# Reviewing a helical minibinder against an Activator of HSP90 ATPase

A loop tyrosine is the landmark of this site on the Activator of HSP90 ATPase from Actinomycetes. Beside it lie a tryptophan and a histidine, with acidic helix residues and several arginines nearby. All structures and binding effects here are computed rather than measured, and may be mistaken.

Target sequence, possibly one domain of the protein: MAADRIEREIVVDAPQERVWAVLTEAEHVARWFGDSAEVDLRPGGKMVFGWAQYNSPDHRAVIERVEPPSFFSYRWARRSGEDPVDGNSTLVEFSLSPDGARTRLRVVESGFGRLAVSEDERGTAVKENTEGWISELGELQDYAERTSS

Starting binder, 64 residues: LELTKQDEDDMNFALYRIMKPARVAMRDALRAAGKTDEEVDAFFDEFNREQIAKHNAFMDRLFG

The two are predicted to dock like this:
Amino acid sequence: MAADRIEREIVVDAPQERVWAVLTEAEHVARWFGDSAEVDLRPGGKMVFGWAQYNSPDHRAVIERVEPPSFFSYRWARRSGEDPVDGNSTLVEFSLSPDGARTRLRVVESGFGRLAVSEDERGTAVKENTEGWISELGELQDYAERTSS
Amino acid sequence: LELTKQDEDDMNFALYRIMKPARVAMRDALRAAGKTDEEVDAFFDEFNREQIAKHNAFMDRLFG
């Protein structure tokens, strides 16, 4: 049975308020998670992530929880061009805590077992998103540390 | 062999995922050569445009 959950943790050499801004402000999100973003930062607010340079501009999410500066979650659709609903989406949760002058950032993506896809497709989704989080958290770390104040 | 629009979207995003480690390595090399963040961004604007064009041509050869 493929894993139903992805968990990754990094430490970012930046203050927690900086890392929070990097996660939640559209201009920052577009620097580490795609190349364009829209963020309506409130419960029920919409997000759109774009990889427009790769002709994949319309990855949609709906925000669930916003607890500045420590917790942020959204449900995002597996495929471009789809609104997140039951059966096509997973939950992403970011948790931030201090680590001295640095920030501990944890991401959890869950709910792959509820995807209305074959077992093989579900296993591929878990594998791809695991690799994706490793890469994108590296980009977040690089970006946040370059421009920290 | 025909691809739906969704198939193309999936393949385009897969290209992004495949190319990411190479782009990170290239960015590191450009920084070691003393390029500014602005110069690195300009390089990747061009590089990404070219890669998308190559990807489309490849897809046409194999699945067109």
């Amino acid at each position: 049975m493929a894993a139903d959950r992805i968990e990754r943790e990094i430490v970012v050499d930046a203050p927690q308020e900086r890392v929070w801004a990097v996660l939640t402000e559209a201009e920052h999100v577009a620097r580490w998670f795609g190349d364009s973003a829209e963020v309506d930062l409130r419960p029920g607010g919409k997000m759109v992530f774009g990889w427009a340079q790769y002709n994949s501009p319309d990855h949609r999410a709906v925000i669930e929880r916003v607890e500045p500066p420590s917790f942020f979650s959204y449900r995002w659709a597996r495929r471009s061009g789809e609104d997140p609903v039951d059966g096509n989406s997973t939950l992403v949760e970011f948790s931030l805590s201090p680590d001295g002058a640095r920030t501990r950032l944890r991401v959890v993506e869950s709910g792959f077992g509820r995807l209305a896809v074959s077992e093989d497709e579900r296993g591929t989704a878990v594998k791809e998103n695991t690799e994706g989080w490793i890469s994108e958290l590296g980009e977040l770390q690089d970006y946040a540390e370059r421009t920290s104040s | 062999l025909e691809l739906t629009k969704q198939d193309e979207d999936d393949m385009n995003f897969a290209l992004y995922r495949i190319m990411k480690p190479a782009r990170v390595a290239m960015r590191d090399a450009l920084r070691a050569a003393g390029k500014t963040d602005e110069e690195v961004d300009a390089f990747f604007d061009e590089f990404n445009r070219e890669q998308i064009a190559k990807h489309n041509a490849f897809m046409d050869r194999l699945f067109g």

The tyrosine is target Y54, and both binder helices touch it. The first helix also runs past target R79, W51, H59 and a row of acids from E128 to D142. The second reaches target Q53, R31 and R146.

## Step 1: A14R

Binder A14, on the first helix, makes no steady contact with the target. With A14R, the binder's predicted hold tightens, and this becomes the working design.

R14 forms a salt bridge with target E128, replacing the one from binder R17, despite lying near target R78. Binder Q6 gains hydrogen bonds to target R79 and E82, and binder D7 pairs with R79. The long, positive side chain probably helps seat this end of the helix.

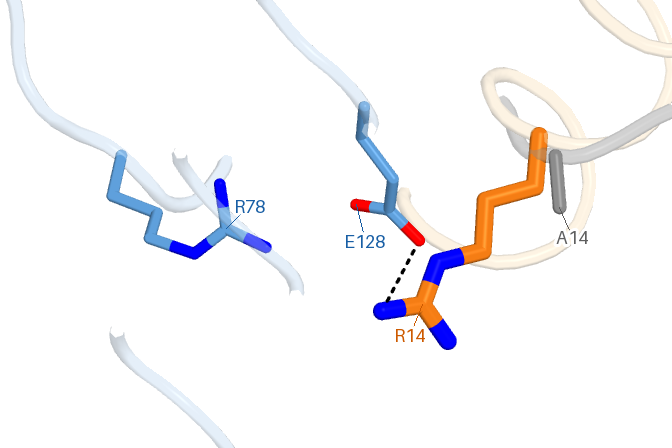
A14R with target R78 and E128, showing the old side chain in gray, the new one in orange and target residues in blue. Here and below, any dashes link polar atoms that lie close in one sampled model; the text counts only contacts that most of the models share.

## Step 2: Q6N and N56D

Binder Q6 hydrogen-bonds to target R79, E82 and the S80 backbone, while binder N56, on the second helix, grazes target N55. The computed effect of Q6N with N56D is negative for binding, so both are dropped.

N6 keeps only the S80 bond, and D56 remains peripheral. Asparagine may be too short for glutamine's other partners, though the two substitutions cannot be separated.

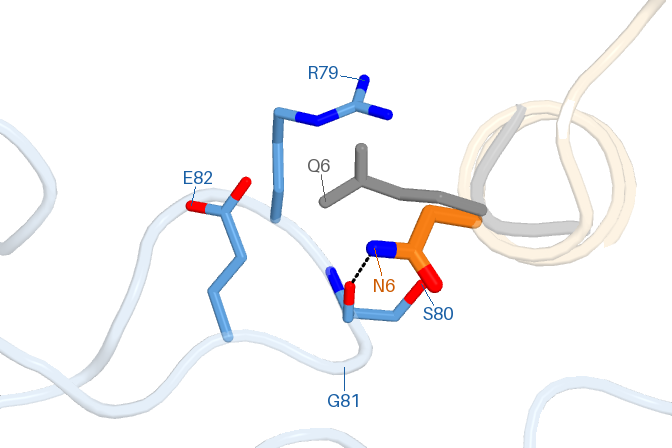
Q6N beside target R79, S80, G81 and E82.

## Step 3: D45E and H55F

On the second helix, binder D45 just brushes target Q53, and H55 has no steady partner. Predicted binding improves over the working design, and both substitutions are kept.

Neither new side chain adds a contact. Binder N48 now rests against target Y54, and binder I52 trades target Q53 for N55. The helix may settle differently, but the contacts do not clearly explain the gain or assign it to either change.

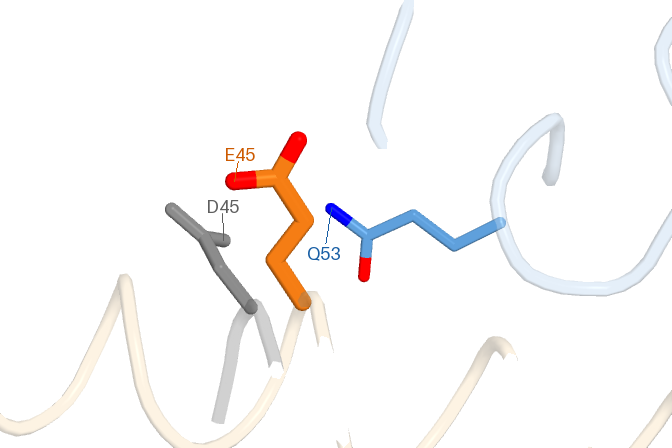
D45E beside target Q53.

## Step 4: Q6R

Binder Q6 bonds to the target loop from R79 to E82. Compared with the working design, Q6R shows a loss of predicted affinity and is set aside.

R6 gains a salt bridge with E82 but puts positive charge beside R79, where the hydrogen bond disappears. A neutral amide of glutamine's length seems better suited to serving both neighbors.

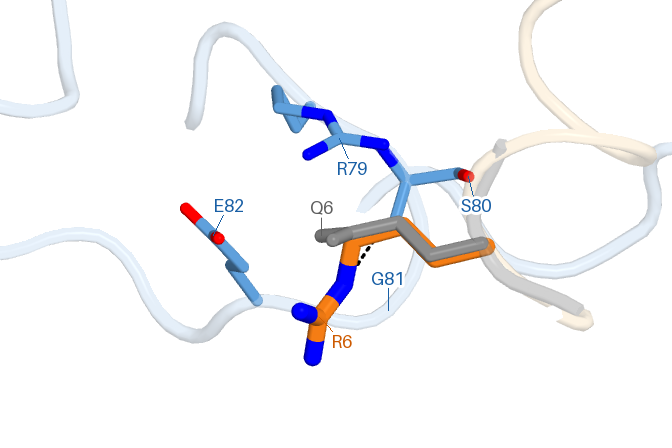
Q6R beside target R79, S80, G81 and E82.

## Step 5: K20P

Binder K20, midway along the first helix, pairs with target E136, hydrogen-bonds to S135 and leans on E139. In the modelled complex, K20P binds far less favorably and is discarded.

No reliable placement emerges. Proline removes the charge facing these acids and lacks the backbone NH a helix needs, so both effects may contribute.

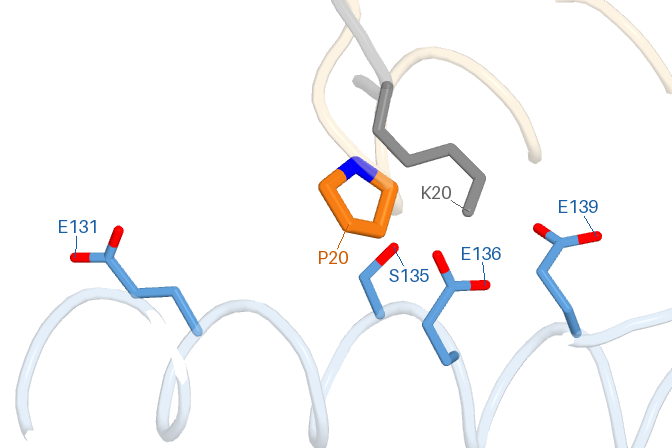
K20P laid onto the earlier design's pose, with target E131, S135, E136 and E139.

## Step 6: F13V and D41E

Binder F13 packs against target W51 and H59, and binder D41 pairs with target R31. With F13V and D41E, the predicted hold loosens sharply, and neither is retained.

Both positions keep their partners, but binder Y16 loses its packing on target E136 and binder R17 its bond to target N129. Valine plausibly fills the aromatic patch poorly, although D41E may share the cost.

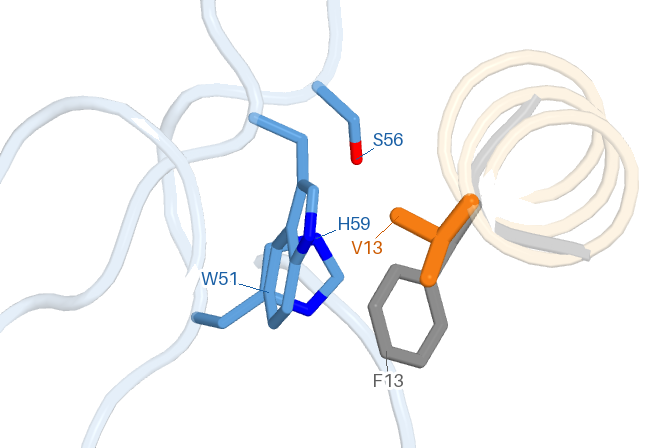
F13V with target W51, S56 and H59.

## Step 7: M19K and D37P

Binder M19 lightly touches target Y54, and binder D37 forms a salt bridge with target R146. The computed result is strongly negative for binding, leaving the working design unchanged.

The binder's position becomes uncertain. Proline removes an acid and may disturb the second helix, while lysine brings charge to a greasy position. Either could be responsible.

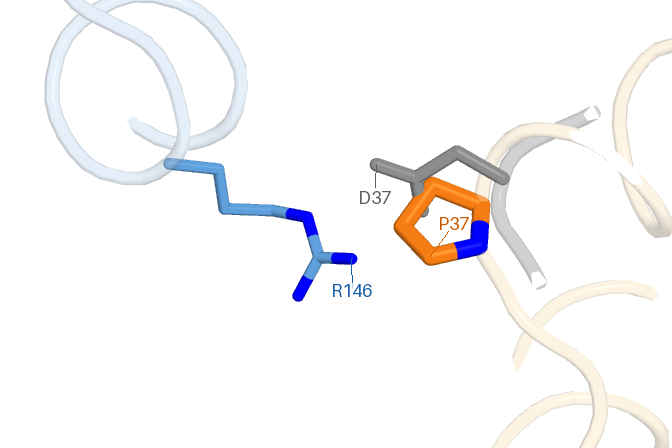
D37P laid onto the earlier design's pose, with target R146.

## Step 8: L15Q and D41R

Binder L15 rests on target Y54, while binder D41 pairs with target R31. Predicted binding deteriorates greatly, and the pair is dropped.

Again the model finds no dependable pose. R41 would face another arginine, and glutamine offers Y54 less nonpolar surface, but their separate effects are unknown.

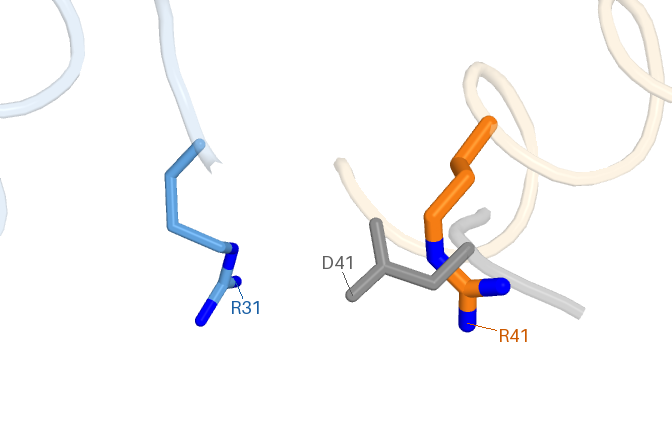
D41R beside target R31.

## Step 9: D9A

Binder D9 touches target S56 and hydrogen-bonds to it through the backbone. D9A shows essentially no change in predicted affinity and is not adopted.

Alanine preserves both interactions, suggesting the carboxylate is dispensable. Binder I52 and N56 lose contact with target N55 at little apparent cost.

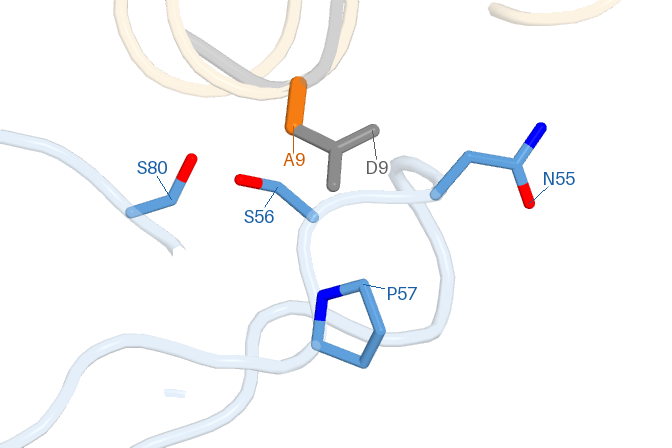
D9A with target N55, S56, P57 and S80.

## Step 10: R14N

Binder R14 bridges to target E128 near R78. In the modelled complex, R14N binds far less favorably, so arginine stays.

N14 hardly reaches E128. The Q6 and D7 bonds gained in step 1 also vanish, suggesting that arginine's reach and charge support the neighboring contacts.

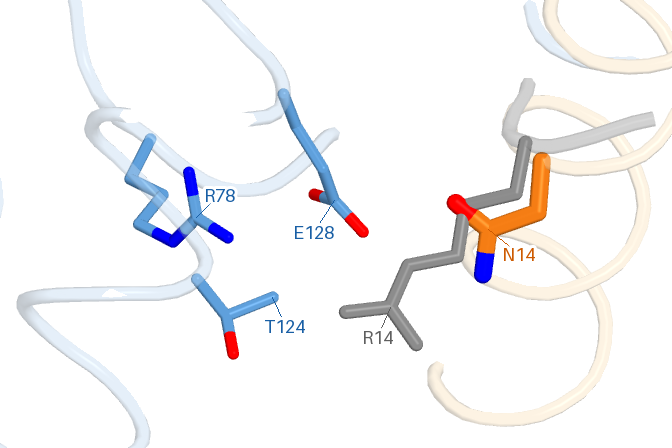
R14N with target R78, T124 and E128.

## Step 11: D37E and N56M

Binder D37 pairs with target R146, and binder N56 hydrogen-bonds to target N55. With D37E and N56M, the predicted hold is about the same, and the working design stands.

E37 keeps the salt bridge and adds packing on R146, while M56 has no steady contact. Either acid seems adequate and the N55 bond expendable, unless opposing effects cancel.

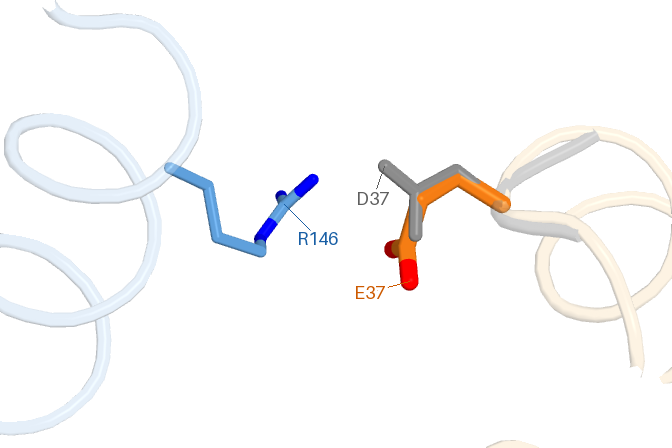
D37E beside target R146.

## Step 12: R14N and R17N

Binder R14 pairs with target E128, and binder R17 hydrogen-bonds to target N129. The computed effect of replacing both is heavily negative for binding, and neither change is kept.

No convincing pose remains, perhaps because both positive charges near E128 are gone. R14N alone already carries a large predicted cost, so the share of R17N is unclear.

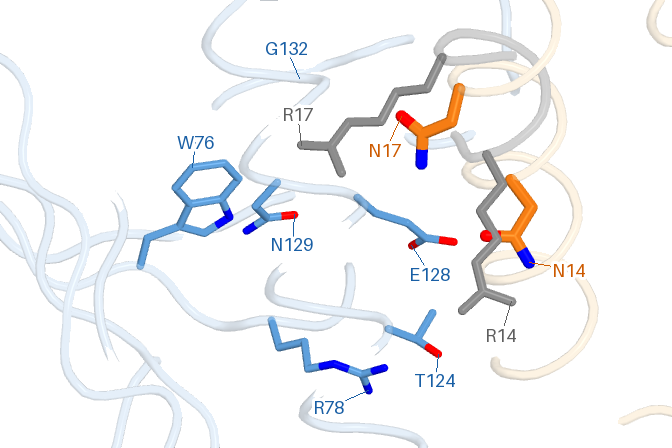
R14N and R17N with target W76, R78, T124, E128, N129 and G132.

## Step 13: R17F and E45D

Binder R17 bonds to target N129 near R78, and binder E45 skims target Q53. Predicted binding falls steeply, and both substitutions are discarded.

F17 packs on target G132 and E136, and D45 hydrogen-bonds to Q53, but the N129 bond and binder R23's packing on Y54 are lost. A nonpolar ring may suit this acidic surface poorly, though reversing D45E could also matter.

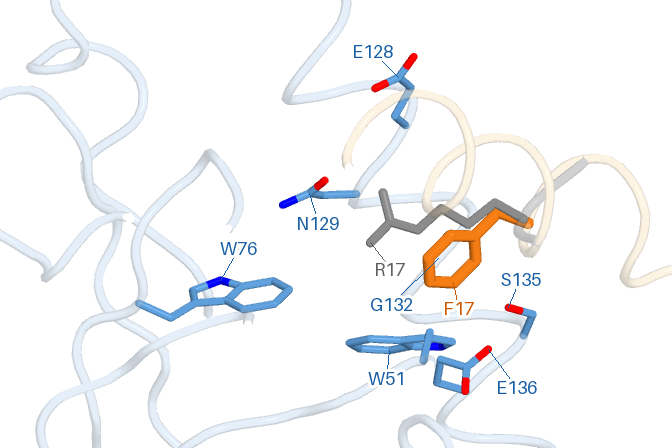
R17F with target W51, W76, E128, N129, G132, S135 and E136.

## Step 14: R14A and F55H

Binder R14 pairs with target E128, whereas binder F55 has no steady partner. Compared with the working design, this double reversion shows a large loss of predicted affinity and is dropped.

Neither new residue makes steady contact. Binder R17 resumes pairing with E128, yet the Q6 and D7 bonds from step 1 disappear. Given step 10, position 14 is the likelier cause.

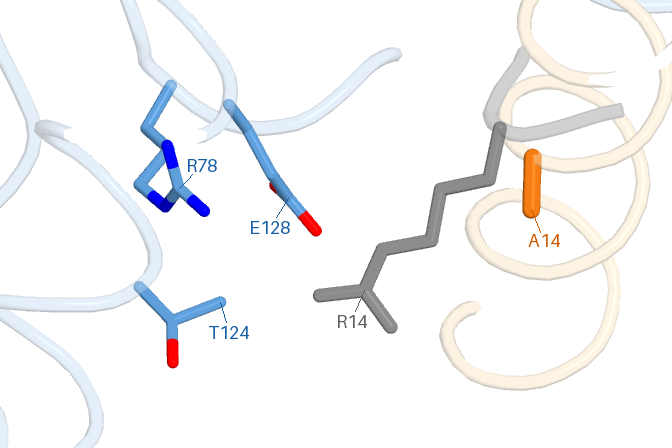
R14A with target R78, T124 and E128.

## Step 15: L15F and R23M

Binder L15 and R23 both pack on target Y54, and R23 also hydrogen-bonds to it. In the modelled complex, the variant binds more favorably and becomes the working design.

F15 and M23 both lie against Y54, and binder K20 now pairs with target E139. Nonpolar cover for the tyrosine may outweigh the lost hydrogen bond, though neither substitution is tested alone.

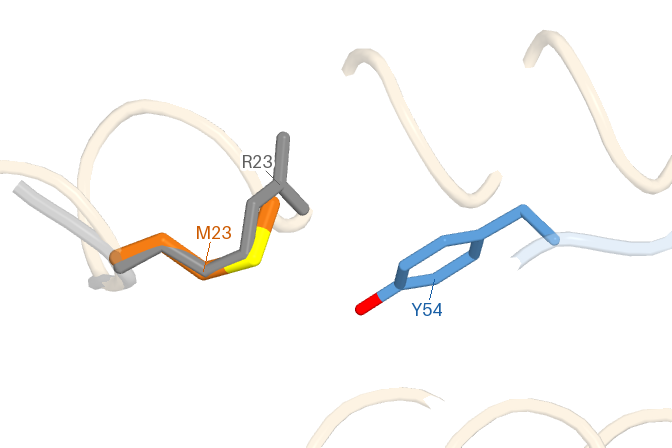
R23M beside target Y54.

## Step 16: R14A

Binder R14 still forms its salt bridge with target E128. With R14A alone, the predicted hold loosens greatly, so arginine is retained.

A14 makes no steady contact, and binder Q6 loses its hydrogen bonds to target R79, S80 and E82. This supports the inference that R14 steadies the start of the helix.

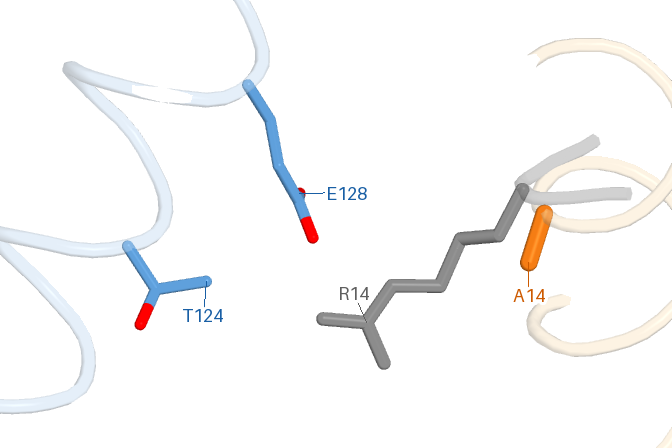
R14A with target T124 and E128.

## The resulting design

The best design comes from step 15 and carries A14R, L15F, R23M, D45E and H55F. It is predicted to bind far better than the starting binder, with a confidently modelled interface.

Final sequence: LELTKQDEDDMNFRFYRIMKPAMVAMRDALRAAGKTDEEVDAFFEEFNREQIAKFNAFMDRLFG

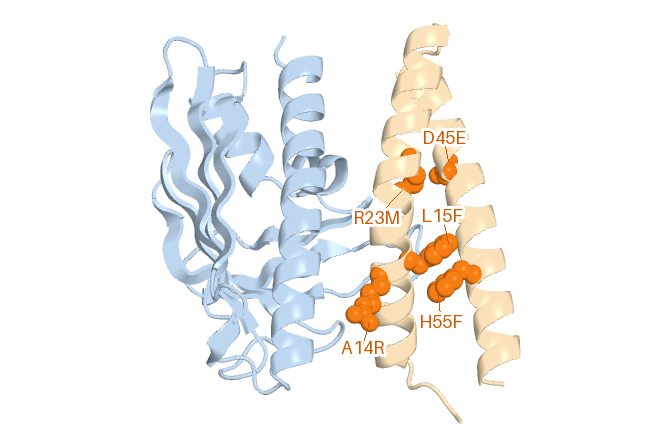
The final complex, with the target pale blue, the binder pale orange and side chains that differ from the start as orange spheres.

## What this target wants

The predictions favor a first helix with arginine at binder position 14 for target E128, the best-supported preference. They also favor Q6 at the target's R79 loop, alongside acidic D7 and D10, and K20 facing target E136 and E139.

Evidence from paired substitutions points to nonpolar residues at binder positions 15, 19 and 23 around target Y54, a large aromatic at 13 against target W51 and H59, and arginine at 17. On the second helix, it favors acids at 37 and 41 for target R146 and R31. E45 and F55 help as a pair for unclear reasons, while positions 9 and 56 appear more tolerant.

The predictions argue against proline in the contacting helices, short neutral side chains at binder position 14, and new positive charge facing target R79 or, less certainly, target R31.